Q: The target is a carrier domain-containing protein from Pseudoalteromonas.

Target sequence: MQNSNVVKDIVLEKAQATFSGIEIDEKTDFFSVGISSLAVVNFQMEVEQALNCTVETSELMANSTLGDWVNLYQSAAQTN

Starting minibinder: SVRRMSIDELDAVLAAEGIDVNVYVDRALREAAPDGAYRFVIEDPEHTMTASIFRDADGELKADVSVRPN

Here is the predicted structure of the unmutated complex.
Amino acid sequence: MQNSNVVKDIVLEKAQATFSGIEIDEKTDFFSVGISSLAVVNFQMEVEQALNCTVETSELMANSTLGDWVNLYQSAAQTN
Amino acid sequence: SVRRMSIDELDAVLAAEGIDVNVYVDRALREAAPDGAYRFVIEDPEHTMTASIFRDADGELKADVSVRPN
């Protein structure tokens, strides 16, 4: 679970499950494709439950792409 | 599962929904007992947010938030 490739796989898997039917690449801003802030917070909760780590909601709202989230959760997961 | 937020973070979430966080902060200050919390619900077409505004041990206003799909 703390492996960087595993973190990326989990974030992307949860994104696919949470945003089903919406194809976004790692650089697409969530809000630009109509994903609501409530959906983003729900996604945060799903990711953090799966990874058993946390990132500040303010950082996630300010960095609202999949690539950003992968980087942020990779850093958070390094502390086990 | 519940996520703890600052009021500034809750503001960012609610503002994206077109909602003024100060409505709920004002209610929390007027309606919560010193040791109580003010609970409320925000819905959009796809999700429901349940929130609780309270004072933490340092006296700072915080929110505990949970969101789930409808």

A: All structures and effects on binding here are computed predictions, untested by experiment.

Q: Does E9Y in the binder help or hurt?

A: It hurts predicted binding badly. Glu9, in the binder's first helix, rests against target Thr57 and Ser58 and hydrogen-bonds to their backbone, despite the nearby negative charge of target Glu56. Tyrosine removes that repulsion, yet the variant cannot be placed reliably on the target. The backbone bonds may matter more than the repulsion, or the ring may not fit. The starting design remains the running best.

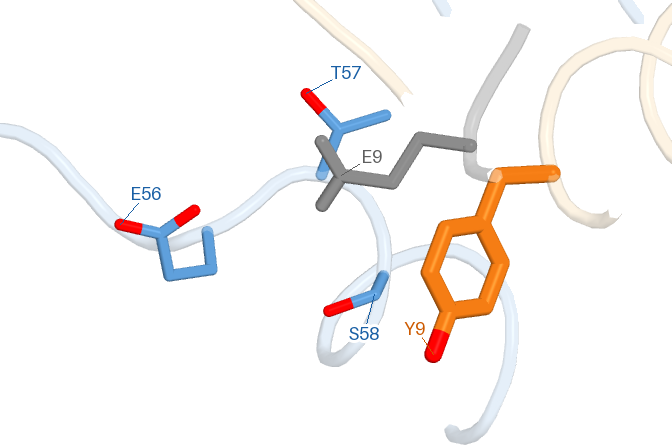
E9Y is shown by target Glu56, Thr57 and Ser58, with the old side chain gray, the new one orange and target residues blue. Throughout, dashed lines are the polar contacts of just the one model drawn; a bond that most other predictions lack is treated as absent in the text.

Q: Would you keep the V13Q variant or drop it?

A: Drop it; predicted binding suffers greatly. Val13, also in the binder's first helix, touches target Val41, while its backbone hydrogen-bonds to target Ser37. With glutamine, no dependable complex emerges. A longer, polar side chain probably suits this nonpolar contact poorly.

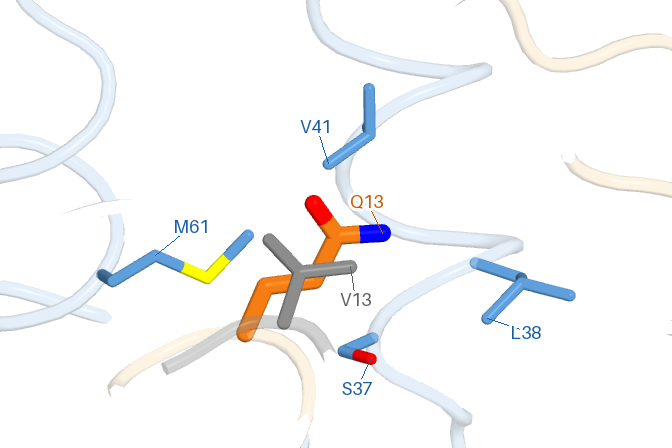
V13Q is shown with target Ser37, Leu38, Val41 and Met61.

Q: Does A16F improve recognition of the target?

A: Yes, modelled recognition improves. Ala16, in the binder's first helix, only grazes target Ser37, whereas phenylalanine lies against target Phe31, Ser37 and Met61. The ring seems to cover a largely hydrophobic patch beyond the reach of a methyl group. This variant becomes the running best, and A16F is carried forward.

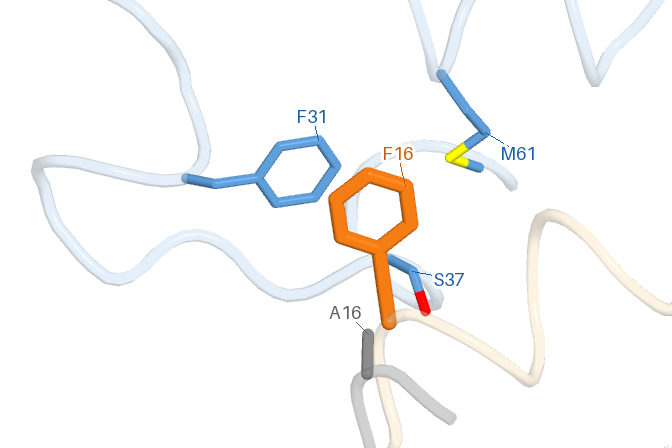
A16F is shown with target Phe31, Ser37 and Met61.

Q: True or false: with E46D, the binder no longer binds as well as the running best.

A: False; it is predicted to bind about as well. Neither glutamate nor the shorter aspartate makes a lasting target contact from this binder loop. Nearby, binder Asp44 gains contact with target Leu38, to no evident benefit. Glu46 stays.

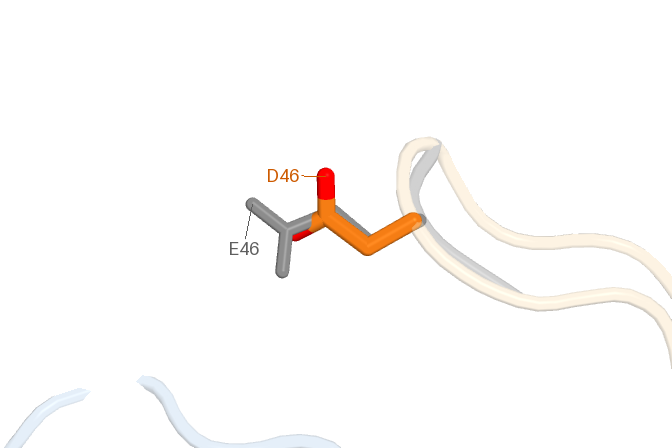
E46D is shown, with no target residue close enough to draw.

Q: Is the D44Y variant worse at binding than the running best?

A: Yes, it is predicted to be worse. Asp44, on the binder's second strand, hydrogen-bonds to target Ser36, and tyrosine trades that bond for packing against target Leu38. Binder Glu9 and Ala12 also lose their packing with target Thr57 and Ser58, respectively. The new contact apparently cannot repay these losses, so Asp44 stays.

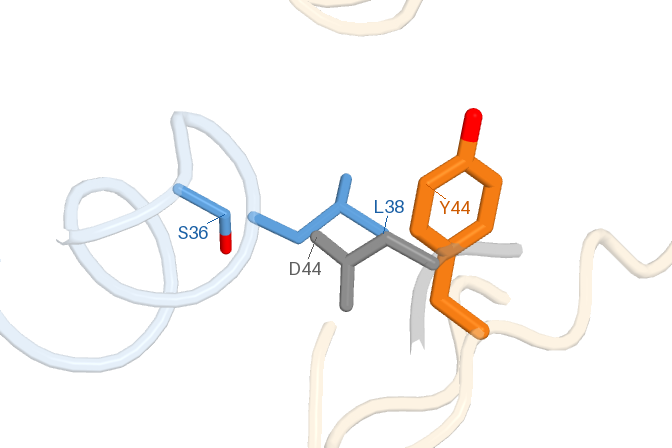
D44Y is shown with target Ser36 and Leu38.

Q: Does E9W help or hurt?

A: It hurts severely in the prediction. In the running best, binder Glu9 touches target Thr57 and hydrogen-bonds to its backbone. Tryptophan, like tyrosine, leaves the binder without a trustworthy placement. A bulky ring seems a poor replacement for an acidic hydrogen-bond acceptor here, and the variant is dropped.

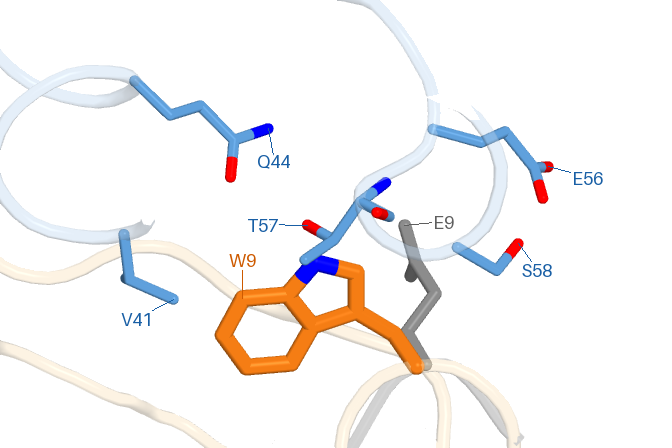
The E9W variant is laid onto the earlier design's pose, beside target Val41, Gln44, Glu56, Thr57 and Ser58.

Q: Would you keep or drop V67G?

A: Drop it; modelled binding falls sharply. Val67, on the binder's fourth strand, nestles against target Leu38, Val41 and Asn42, while glycine merely brushes target Asn42 and Met45. Binder Val65 picks up target Met45, but packing is lost between binder Arg3 and target Gln44, and between binder Met5 and target Val41. Removing the side chain probably leaves a gap, and glycine may also loosen the strand.

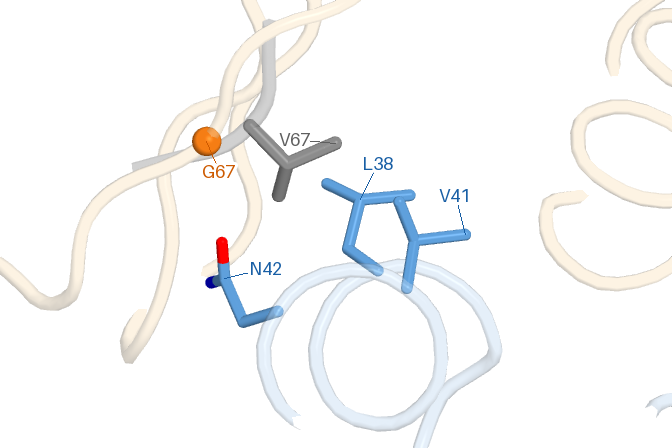
V67G is shown with target Leu38, Val41 and Asn42.

Q: Does R3A confer better recognition of the target?

A: No; predicted recognition is essentially unaffected. Arg3, on the binder's first strand, touches target Gln44, forms a salt bridge with target Glu48 and hydrogen-bonds to the backbone of target Val55. Alanine does none of this. Binder Ala12, Val13 and Glu17 lose contacts too, while binder Glu9 gains packing and hydrogen bonds with target Ser58. Those gains may compensate, or arginine may contribute less than its contacts suggest. The running best retains Arg3.

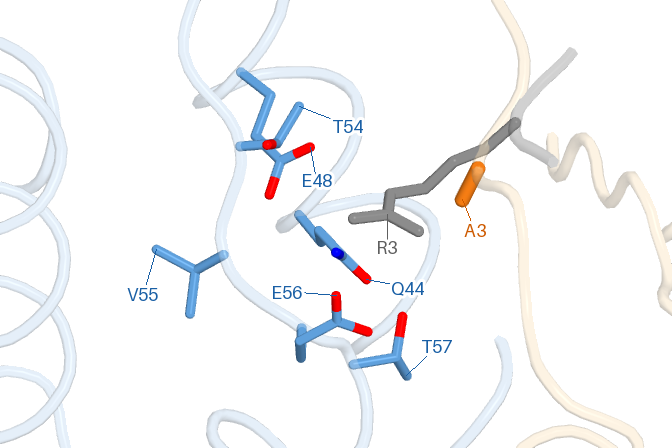
R3A is shown with target residues including Gln44, Glu48 and Val55.

Q: True or false: E17D leaves the binder binding less well than the running best.

A: True, it is expected to bind less well. Glu17, in the binder's first helix, hydrogen-bonds to target Ser37 and leans on target Leu38. Aspartate touches Ser37 and bonds to both its side chain and backbone, but misses Leu38. Binder Phe16 loses target Ser37, and binder Glu9 replaces Ala12 against target Ser58. Glutamate's reach appears more useful than the added hydrogen bonding, so Glu17 stays.

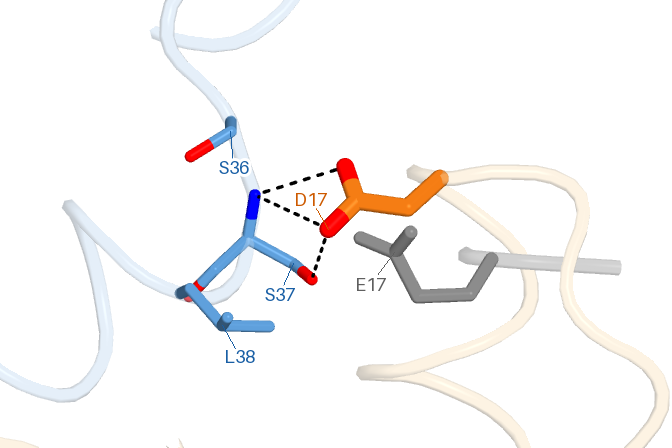
E17D is shown with target Ser36, Ser37 and Leu38.

Q: Is the M5R variant a worse binder than the running best?

A: Yes, it is predicted to be far worse. Met5, on the binder's first strand, sits against target Val41 and Thr57. With arginine, how the proteins meet becomes uncertain. A likely cause is the cost of putting a charge into nonpolar packing. Met5 is retained.

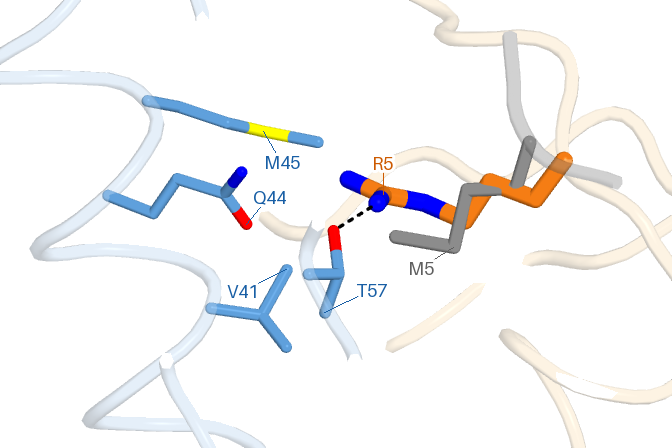
M5R is shown with target Val41, Gln44, Met45 and Thr57.

Q: Does E9Q help or hurt?

A: It hurts computed binding greatly. Glutamine hydrogen-bonds to target Glu56, which binder Glu9 would repel, but gives up the packing and backbone bond at target Thr57. Binder Val13 also loses touch with target Met61. Since glutamine is nearly the same size, bulk alone cannot explain the results at this position. The carboxylate's hold on the target backbone is the likelier common factor, and Glu9 stays.

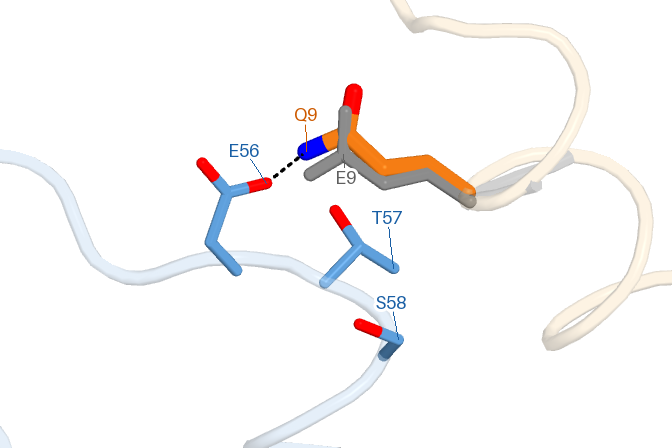
E9Q is shown with target Glu56, Thr57 and Ser58.

Q: Would you keep the R3Y variant or drop it?

A: Drop it; predicted binding suffers. Tyrosine contacts target Gln44 and Met45, but the salt bridge to target Glu48 becomes a hydrogen bond, and the bond to target Val55 disappears. Binder Glu9 shifts from target Thr57 to Ser58, which binder Ala12 no longer touches. Because alanine is tolerated here, trouble accommodating the ring is a more plausible cause than losing arginine.

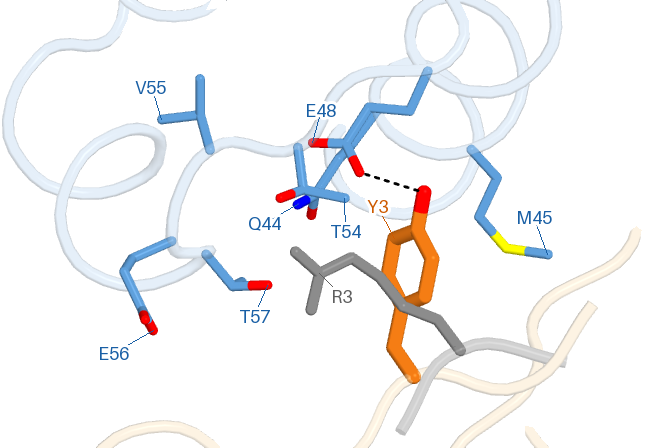
R3Y is shown with target residues including Gln44, Met45, Glu48 and Val55.

Q: Does V13H improve recognition of the target?

A: No, modelled recognition becomes much worse. In the running best, binder Val13 fits against target Val41 and Met61, its backbone bonded to target Ser37. Histidine, like glutamine, yields no convincing bound arrangement. Both are larger and more polar, which suggests this spot needs a compact hydrophobic residue. Val13 stays.

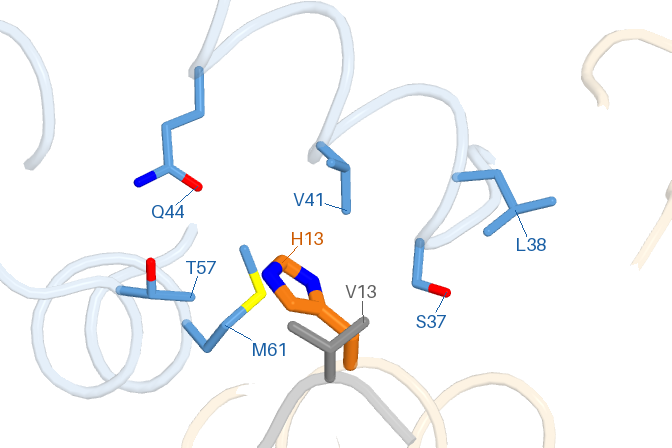
V13H is shown with target residues including Ser37, Val41 and Met61.

Q: True or false: with Y24K, binding falls short of the running best.

A: False; it is predicted to bind better. Neither tyrosine nor lysine consistently touches the target from this position in the binder's second helix. Elsewhere, binder Arg3 gains packing with target Met45 and binder Glu9 with target Glu56, while binder Val67 loses target Leu38. These shifts do not clearly explain the gain. Y24K joins A16F in the running best.

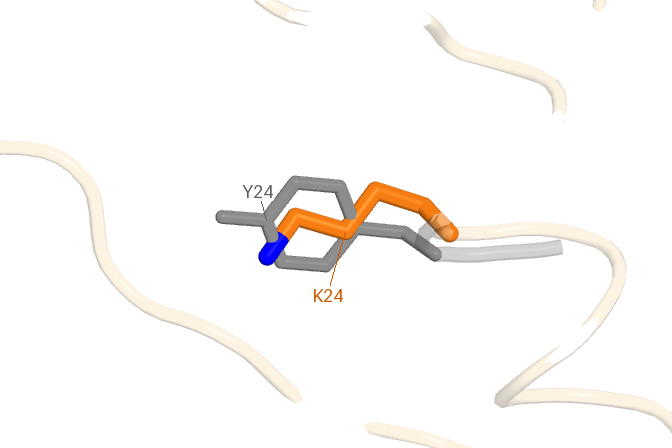
Y24K is shown, with no target residue near enough to draw.

Q: Is the R3W variant worse at binding than this running best?

A: Yes, far worse in the prediction. Tryptophan lies against target Met45 and Glu48, but lacks arginine's salt bridge and its contacts with target Gln44 and Val55. Binder Glu9 also loses a hydrogen bond to target Thr57. As with tyrosine, a large ring may disturb neighbouring interactions, so Arg3 stays.

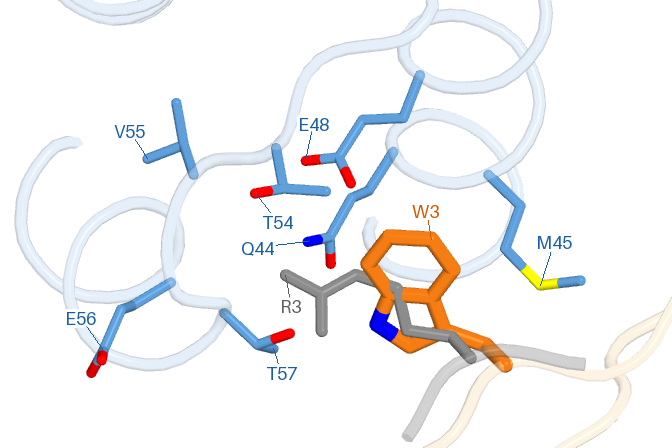
R3W is shown with target residues including Gln44, Met45, Glu48 and Thr57.

Q: Does E43H help or hurt?

A: Neither; predicted binding is about the same. At this position on the binder's second strand, glutamate and histidine both just skim target Leu38, probably too lightly for the difference to matter. The substitution is not carried forward.

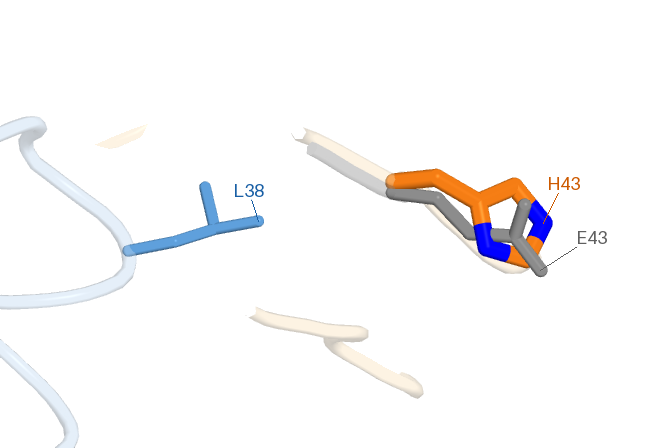
E43H is shown with target Leu38.

Q: Which design is best overall?

A: The one carrying A16F and Y24K. It is predicted to bind far better than the starting design, and its interface is modelled with confidence.

Final sequence: SVRRMSIDELDAVLAFEGIDVNVKVDRALREAAPDGAYRFVIEDPEHTMTASIFRDADGELKADVSVRPN

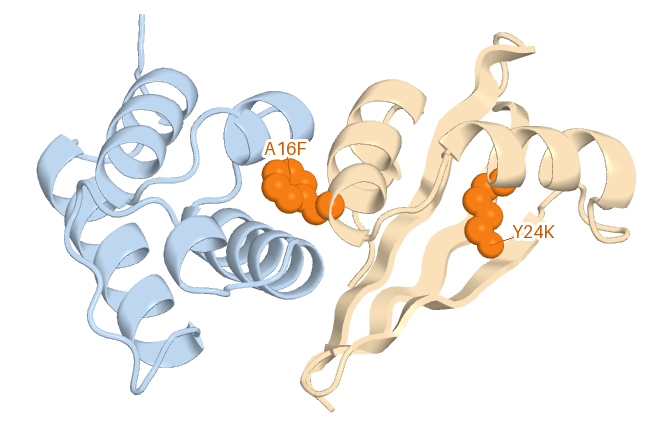
The whole final complex is shown with the target pale blue, the binder pale orange and the A16F and Y24K side chains as orange spheres.

Q: What does this target want from a binder?

A: The predictions favor hydrophobic cover for target Phe31, Val41 and Met61. On the binder, that means an aromatic ring at Phe16, compact nonpolar side chains at Val13 and Val67, and a flexible, uncharged one at Met5. Binder Ile42, His47 and Met49 pack around target Leu38, though no variant tests them.

They also favor well-placed acidic side chains on the binder: Glu9 for the backbone of target Thr57, Asp44 for target Ser36, and Glu17, long enough to reach both target Ser37 and Leu38. Away from the interface, binder Lys24 is preferred over tyrosine for unclear reasons, and binder positions 43 and 46 tolerate the substitutions tried.

The binder changes they disfavor are larger polar residues at 13, arginine at 5, glycine at 67, and aromatic rings at 3, 9 or 44, although position 3 accepts alanine. Even the mild-looking E9Q and E17D weaken predicted binding, so the charge at 9 and the length at 17 appear worth preserving.